Researcher: The target is a Cro/Cl family transcriptional regulator: MDRIPLSDFVSKNGQEETAALFGINQSAISKALSIGRKITVIVHSDGRIEAEEIKPFPSQVNKPREPV

The starting antibody Fv, numbered sequentially along each chain, is: VH: EVQLVQSGAEVKKPGSSVKVSCKASGYTFNFSIIHWVRQAPGQGLEWIGEIVLMLDKTNYNQKFKDRATLTVDKSTSTAYMELSSLRSEDTAVYYCARLRYDPLTGSLENIWGQGTLVTVSS VL: DIQMTQSPSSVSASVGDRVTITCKASQGIGKLLAWYQQKPGKSPKLLIYAANNLQSGVPSRFSDSGSGTDFTLTISSLQPEDFATYFCQQLYSDVSTFGGGTKVEIK

Modelled complex:
């Protein structure tokens, strides 16, 4: 079992291909990376591929965003 | 449809090296794990190692670690197994096999090449 | 490395017989075991993976059971095309290993 950050996985395998693998839009991959979600891809020895996300607890609700 | 086509039979002298190729037809080589397995005449299956393409990672059976080298050429969808310092005991059929998780079916796909006979003799 | 001990090494059977083949892992592997069929001069063919995940085109007379260390492949009613050698493989470790094989022969 190997663990790799989503950013590194996308860099090796391509964004479109990674999106297809997880059954989501390419834009969802791009957005997850741009906002810094802590997503790890898990590659099992049998070739099964999973992803998990670590989120803060409690969540940072109402955190101010940068001014436009 | 994916097929694995291996290079032809080889006759080698002791102490030399052999490089067996395994070409995937089709566009499903990505997200694959390529296993290399050999079978001596009348014997069972022996795992040599694997390439985890999505991680650019190789794993070796400790028995072959110092003599085997597994590589891939992604532009030609071809995997290679090189075995050096050949001995008569290395006479076997060498197989490549592909494992790939299919996200549409949720199943593991497994396809084997036709095998490559390597004969090591004086 | 995880040793796979497969038994019996051979079995003589008749068409219609129930055949049972076992594999024992030297440590727990969950359900991450594959069963292969190999006929003379042919590449192995995957039959079952990860407990009762029959591959497409594999007859329902093939089944497996087990988890952890002890695994069984069963052919419920042997057919003429089932005379072959059968192997197990653990896919739990980054270093995979095969059982020694079981040859199913005509009695």
């Amino acid at each position: 079992m190997d663990r790799i950050p989503l950013s590194d996985f996308v860099s090796k395998n391509g964004q479109e291909e990674t999106a297809a693998l997880f059954g989501i839009n390419q834009s969802a991959i791009s957005k997850a990376l741009s906002i810094g979600r802590k997503i790890t891809v898990i590659v099992h020895s049998d070739g099964r591929i999973e992803a998990e996300e670590i989120k803060p607890f409690p969540s940072q609700v109402n955190k101010p965003r940068e001014p436009v | 449809e994916v097929q694995l086509v291996q290079s032809g039979a080889e006759v080698k002298k002791p102490g030399s090296s052999v490089k067996v190729s395994c070409k995937a037809s089709g566009y499903t080589f990505n997200f694959s794990i390529i296993h290399w397995v050999r079978q001596a005449p009348g014997q069972g299956l022996e795992w040599i190692g694997e390439i985890v393409l999505m991680l650019d990672k190789t794993n070796y059976n400790q028995k072959f670690k110092d003599r085997a080298t597994l590589t891939v050429d992604k532009s030609t969808s071809t995997a290679y197994m090189e075995l050096s310092s050949l001995r008569s005991e290395d006479t076997a059929v060498y197989y490549c096999a592909r494992l790939r998780y299919d996200p549409l079916t949720g199943s593991l796909e497994n396809i084997w090449g036709q095998g490559t006979l390597v004969t090591v003799s004086s | 490395d995880i040793q796979m001990t497969q038994s019996p090494s051979s079995v003589s059977a008749s068409v219609g017989d129930r055949v049972t083949i076992t594999c024992k892992a030297s440590q727990g592997i969950g359900k991450l075991l594959a069963w292969y069929q190999q006929k003379p001069g042919k590449s192995p063919k995957l039959l079952i993976y990860a407990a009762n995940n029959l591959q497409s085109g594999v007859p329902s007379r093939f089944s497996d059971s087990g988890s952890g260390t002890d695994f069984t492949l069963t052919i419920s009613s042997l057919q003429p095309e089932d005379f072959a050698t059968y192997f197990c493989q653990q896919l739990y470790s980054d270093v995979s290993t095969f059982g020694g094989g079981t040859k199913v022969e005509i009695k």

Modeller: Every structure and effect we discuss comes from a computer prediction, not a measurement.

Researcher: The first round is light-chain S96T, in CDR-L3, where the serine has no lasting contact with the target. Does it weaken or strengthen binding?

Modeller: Neither; predicted binding is steady. Threonine makes no lasting contact either, so its extra methyl probably has nothing to act on. The starting design remains the incumbent, our best so far.

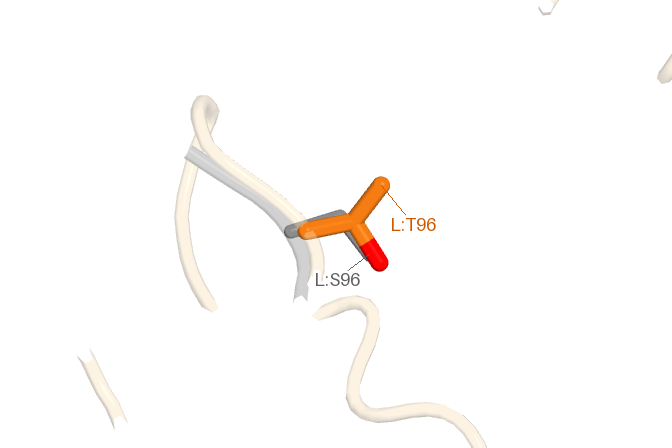
Light-chain S96T has no target residue near enough to draw; close-ups show the old side chain in gray, the new in orange and any target residues in blue. The close-ups each come from a single predicted structure, whose polar contacts are dashed; a bond that most other predictions lack is treated as absent in the text.

Researcher: Heavy-chain Pro103, in CDR-H3, rests against the target's Leu21. How would you describe the impact of P103V?

Modeller: Positive, most likely, and the variant becomes the incumbent. Valine meets the same helical leucine, so no new partner explains the predicted gain. Its branched side chain may fit better, or losing the proline ring may let the loop settle.

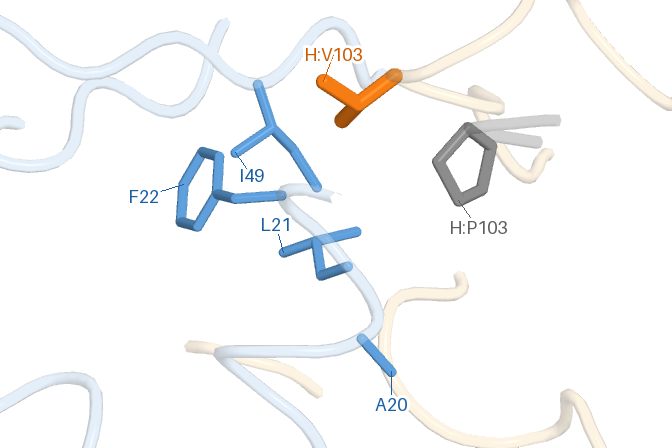
Heavy-chain P103V is shown with target Ala20, Leu21, Phe22 and Ile49.

Researcher: In the same loop, heavy-chain Tyr101 lies against target Gly47 and Arg48. Rank Y101L against the incumbent: which binds more strongly?

Modeller: The incumbent, by a wide predicted margin. With leucine, the model cannot place the antibody reliably, so there are no new contacts to trust. Glycine leaves the target's strand backbone accessible, and a flat ring plausibly covers it better than a branched side chain.

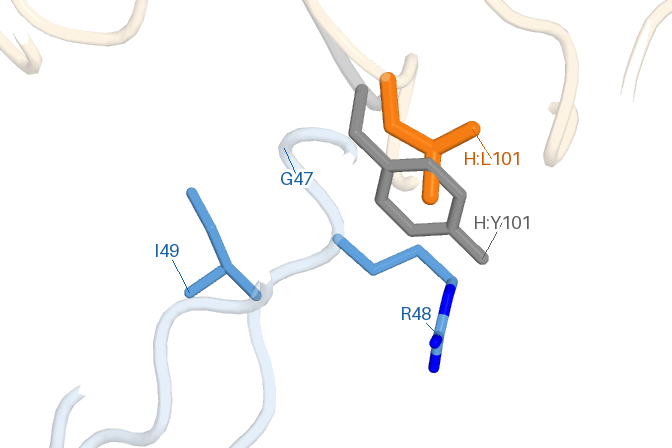
Heavy-chain Y101L is shown with target Gly47, Arg48 and Ile49.

Researcher: The incumbent's heavy-chain Val103 touches target Leu21. Predict the consequence of V103F for target engagement.

Modeller: Probably weaker engagement, so valine stays. Phenylalanine reaches the target's Phe22 as well as Leu21, yet the prediction worsens. The ring may be too bulky to fit without shifting the loop.

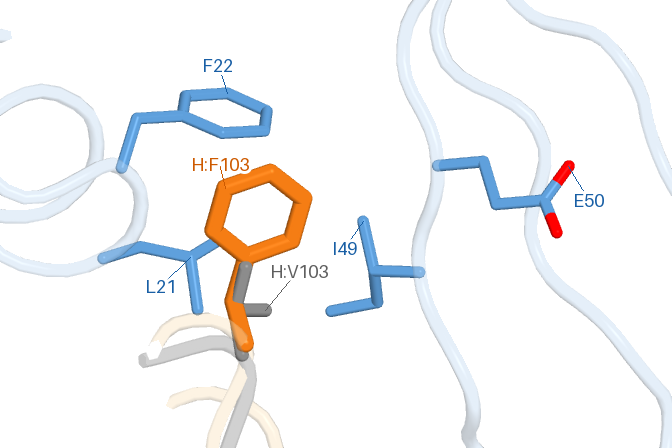
Heavy-chain V103F appears beside target Leu21, Phe22, Ile49 and Glu50.

Researcher: Light-chain Leu91, in CDR-L3, sits against target Asp46. Does L91Y tend to improve or spoil binding?

Modeller: It is predicted to spoil it badly, and leucine is kept. No dependable arrangement of the complex emerges. My inference is that the space beside this target loop cannot take the longer, rigid tyrosine.

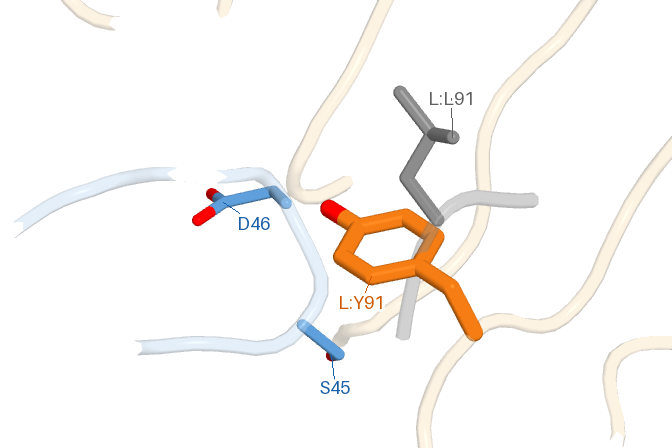
Light-chain L91Y appears beside target Ser45 and Asp46.

Researcher: Back to heavy-chain Tyr101, on target Gly47 and Arg48. In your opinion, does Y101N push affinity up or down?

Modeller: Down, in the prediction, so tyrosine stays. Asparagine still touches the target's Arg48 but loses Gly47. A small amide probably cannot span the stretch of strand that the ring covers.

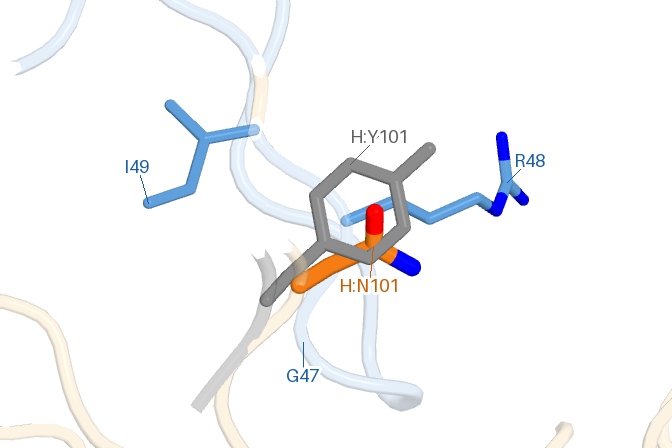
Heavy-chain Y101N is drawn with target Gly47, Arg48 and Ile49.

Researcher: Heavy-chain Y101D puts an acid in place of that ring on target Gly47 and Arg48. Does it weaken or strengthen binding?

Modeller: It weakens predicted binding sharply and is dropped. One might expect a salt bridge to the arginine, but the model finds no convincing way to dock the variant. Losing the ring probably hurts, and a negative charge near target Asp46 may add to the cost.

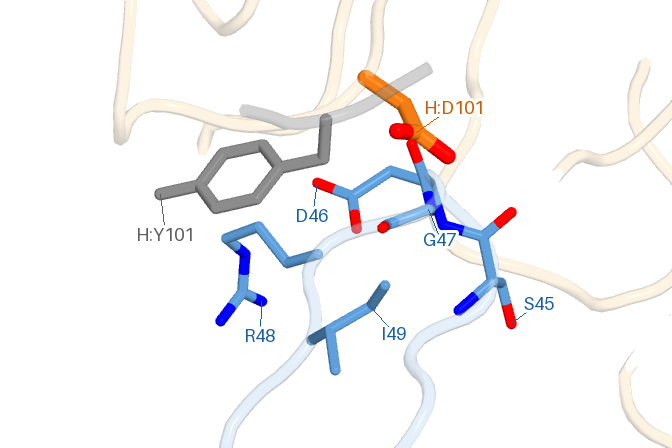
Heavy-chain Y101D is overlaid on the earlier design's pose, with target Ser45, Asp46, Gly47, Arg48 and Ile49.

Researcher: Heavy-chain Leu104, also in CDR-H3, contacts Gly23 in a target loop. How would you describe the impact of L104V?

Modeller: Most likely positive, and it joins P103V in the incumbent. The new valine only grazes target Leu21, Phe22 and Gly23, but its neighbours gain in the model. Heavy-chain Tyr101 now reaches target Ile49, and heavy-chain Val103 adds target Phe22 and Ile49. Shortening one side chain seems to let the loop sit closer to this hydrophobic patch.

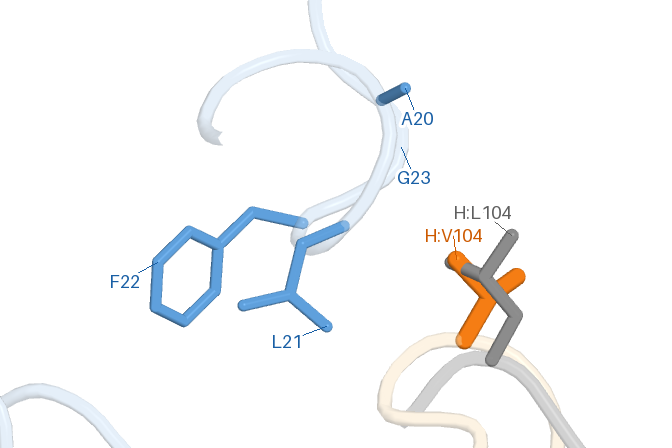
Heavy-chain L104V is drawn with target Ala20, Leu21, Phe22 and Gly23.

Researcher: Heavy-chain Met54, in CDR-H2, nestles against target Phe9, Val43 and Ile49, with a backbone hydrogen bond to Asn13. Which binds more strongly, M54F or the incumbent?

Modeller: The incumbent is predicted to, so methionine stays. Phenylalanine keeps the same partners and the hydrogen bond, leaving the loss unexplained by contacts alone. A flexible chain may follow this surface better than a rigid ring.

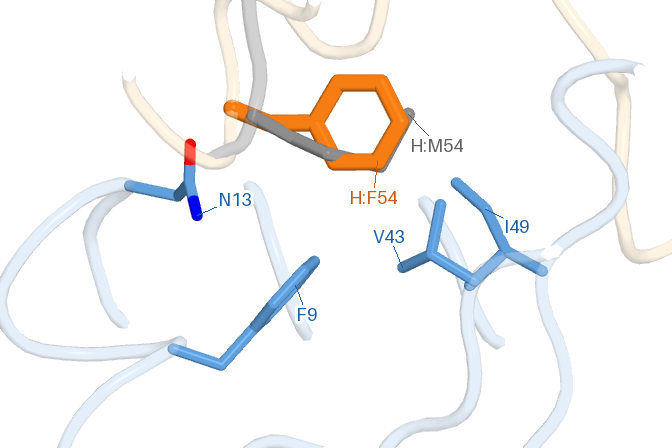
Heavy-chain M54F is shown among target Phe9, Asn13, Val43 and Ile49.

Researcher: Heavy-chain Asp102, in CDR-H3, has no consistent target contact. What do you predict D102Y does to engagement?

Modeller: Probably stronger engagement, and the incumbent takes on this mutation too. Tyrosine has no consistent contact either, so the contacts offer no explanation. Removing a charge or changing the loop's preferred shape could matter, but that is conjecture.

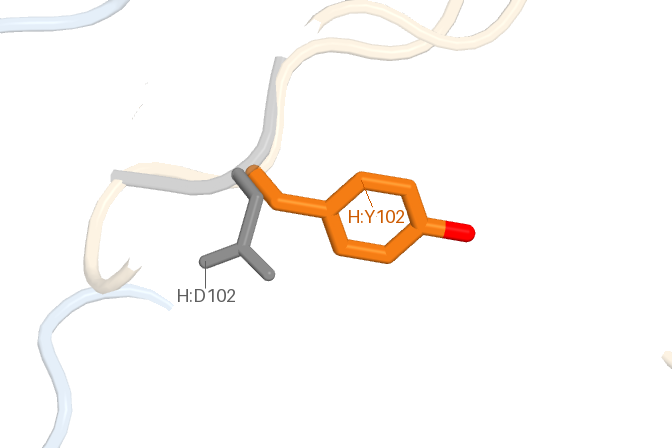
Heavy-chain D102Y is shown with no target residue close enough to draw.

Researcher: Light-chain Tyr49, in the framework, leans on target Asp46 and hydrogen-bonds to it. Does Y49K improve or spoil binding?

Modeller: It seems to do neither in the prediction, and the incumbent stands. Lysine forms a salt bridge with target Asp46, which light-chain Leu32 now touches too. However, the lysine also lies near target Arg48, and repulsion may cancel the benefit.

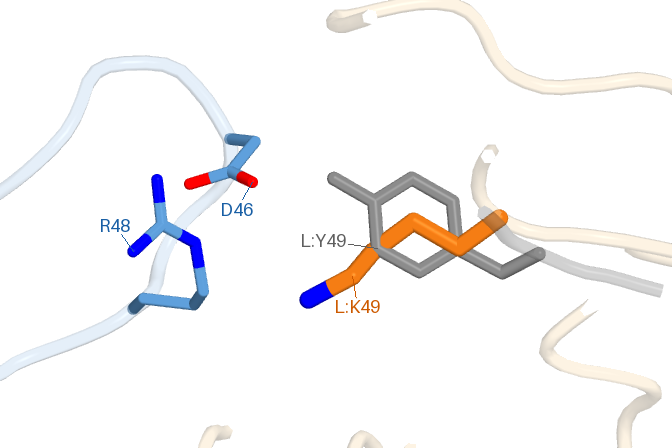
Light-chain Y49K appears with target Asp46 and Arg48.

Researcher: Light-chain Tyr92, in CDR-L3, makes a backbone hydrogen bond to target Ser45. Does Y92Q push affinity up or down?

Modeller: Neither direction, as modelled, so it is not adopted. Glutamine preserves the bond, probably because a backbone interaction depends little on the side chain.

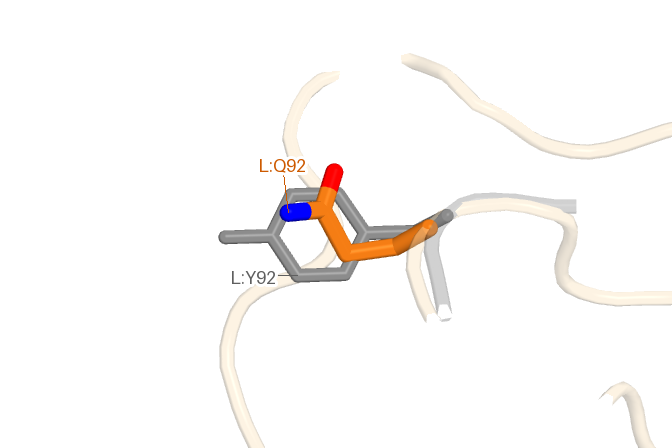
Light-chain Y92Q appears with no target residue within drawing range.

Researcher: Nearby, light-chain Asp94 hydrogen-bonds to target Ser45 but sits close to another negative charge, target Asp2. Does D94T weaken or strengthen binding?

Modeller: Neither; computed binding holds steady, and aspartate stays. Threonine removes the pairing of like charges but loses the hydrogen bond, merely brushing target Ser45. The two effects may offset each other.

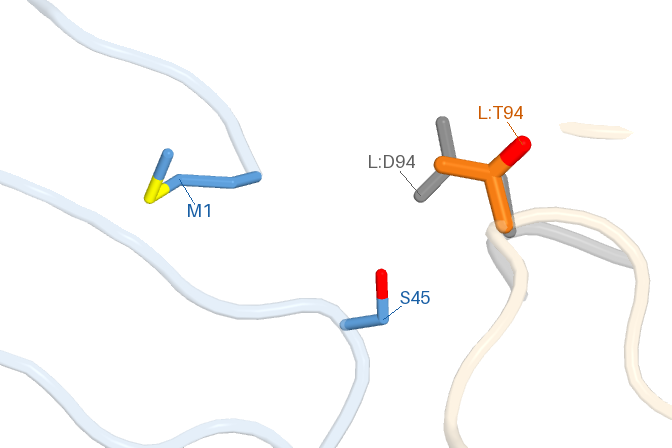
Light-chain D94T is drawn with target Met1 and Ser45.

Researcher: Heavy-chain Val52, in CDR-H2, only just reaches target Val43. How would you describe the impact of V52Y?

Modeller: Negligible, most likely, so the incumbent is unchanged. In the model, tyrosine presses against target Val43, and light-chain Leu91 gains a backbone hydrogen bond to target Ser45. Meanwhile, heavy-chain Met54 loses target Ile49, and light-chain Asp94 loses its bond to that serine. The added bulk appears to trade some contacts for others.

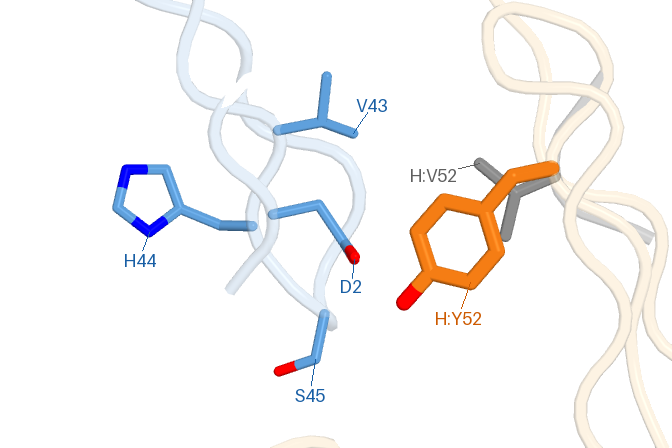
Heavy-chain V52Y is shown with target Asp2, Val43, His44 and Ser45.

Researcher: Light-chain Ser93, in CDR-L3, skims target Ser45. Rank S93I against the incumbent: which binds more strongly?

Modeller: Neither; the predictions look equivalent, and serine stays. Isoleucine makes the same glancing contact, while light-chain Asp94 picks up a backbone hydrogen bond to target Ser45 without evident benefit. The larger side chain probably finds little surface to bury.

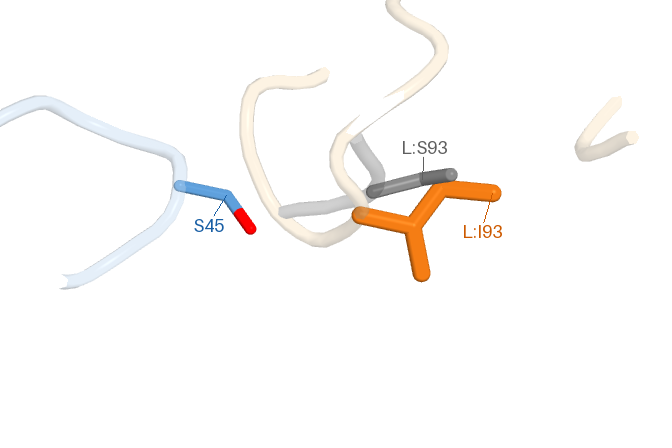
Light-chain S93I appears beside target Ser45.

Researcher: With its CDR-H3 neighbours changed, heavy-chain Tyr101 now covers target Gly47, Arg48 and Ile49. Predict the consequence of Y101D in this setting.

Modeller: Probably much weaker engagement, so tyrosine is retained. Again the model cannot settle on a reliable complex. The remodelled loop apparently still depends on that ring.

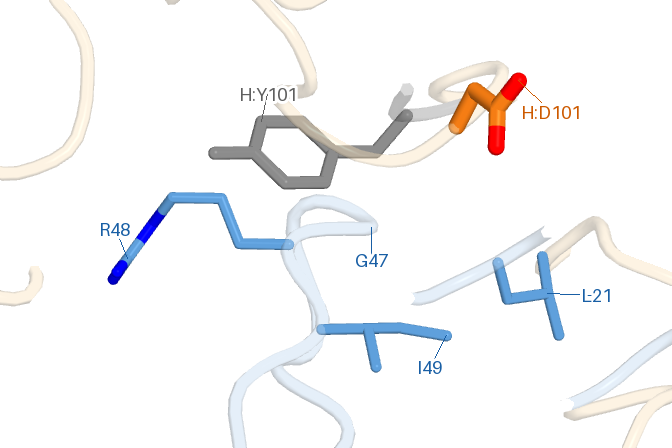
Heavy-chain Y101D is drawn with target Leu21, Gly47, Arg48 and Ile49.

Researcher: Light-chain Tyr49 still rests on target Asp46 and hydrogen-bonds to it. Does Y49H tend to improve or spoil binding?

Modeller: It is predicted to do neither and is not carried forward. Histidine keeps both interactions and adds a hydrogen bond to that aspartate's backbone, while light-chain Leu32 also comes into contact with it. Tyrosine, lysine and histidine fare alike, suggesting that several hydrogen-bond donors can serve here.

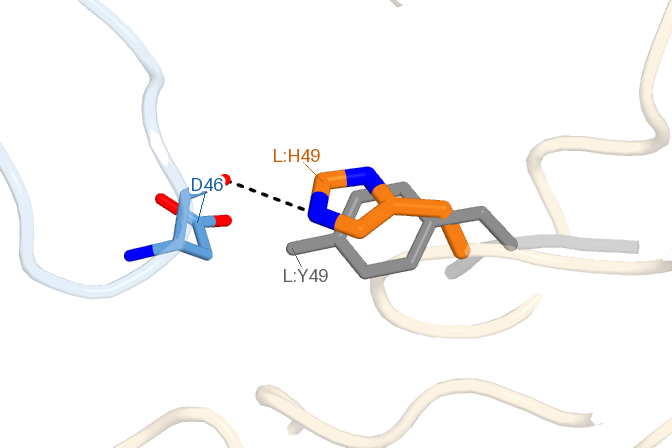
Light-chain Y49H is shown beside target Asp46.

Researcher: Which design is best overall?

Modeller: The one carrying heavy-chain D102Y, P103V and L104V, with the light chain unchanged: VH: EVQLVQSGAEVKKPGSSVKVSCKASGYTFNFSIIHWVRQAPGQGLEWIGEIVLMLDKTNYNQKFKDRATLTVDKSTSTAYMELSSLRSEDTAVYYCARLRYYVVTGSLENIWGQGTLVTVSS VL: DIQMTQSPSSVSASVGDRVTITCKASQGIGKLLAWYQQKPGKSPKLLIYAANNLQSGVPSRFSDSGSGTDFTLTISSLQPEDFATYFCQQLYSDVSTFGGGTKVEIK

It is predicted to bind far better than the starting design, though confidence in its modelled interface is moderate.

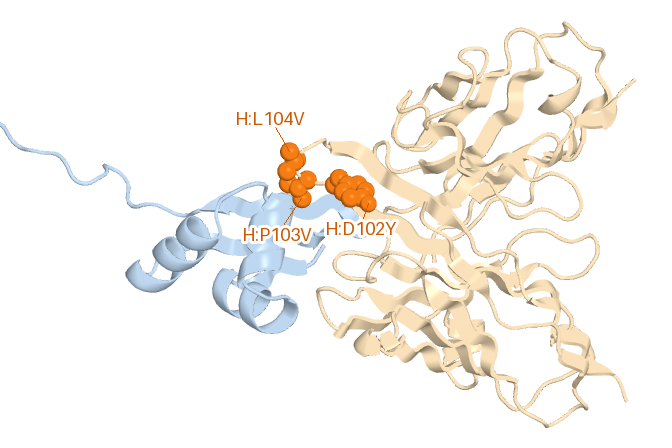
The whole final complex shows the target in pale blue and the binder in pale orange, with side chains that differ from the start as orange spheres.

Researcher: So what does this target want from a binder?

Modeller: In the heavy chain, the predictions favor Tyr101 across the target's strand from Gly47 to Ile49, a compact Val103 against target Leu21, Phe22 and Ile49, and a flexible Met54 against target Phe9, Val43 and Ile49. They also favor heavy-chain Val104 and Tyr102, apparently for indirect reasons.

Other heavy-chain contacts are present but untested. Phe31 lies on the target's helical residues, Leu55 meets target Ile4 and Val43, and Asp56 and Lys57 form salt bridges with target Lys12 and Asp2, respectively.

Around the target's Ser45 and Asp46, the predictions favor keeping light-chain Leu91 and accept several donors at light-chain position 49. The mutations tried at light-chain positions 92, 93, 94 and 96 make little difference.

They argue against replacing heavy-chain Tyr101 with leucine, asparagine or aspartate, and against bulky rings at heavy-chain positions 54 and 103 or light-chain position 91. On this surface, they appear to favor a good fit over simply adding contacts.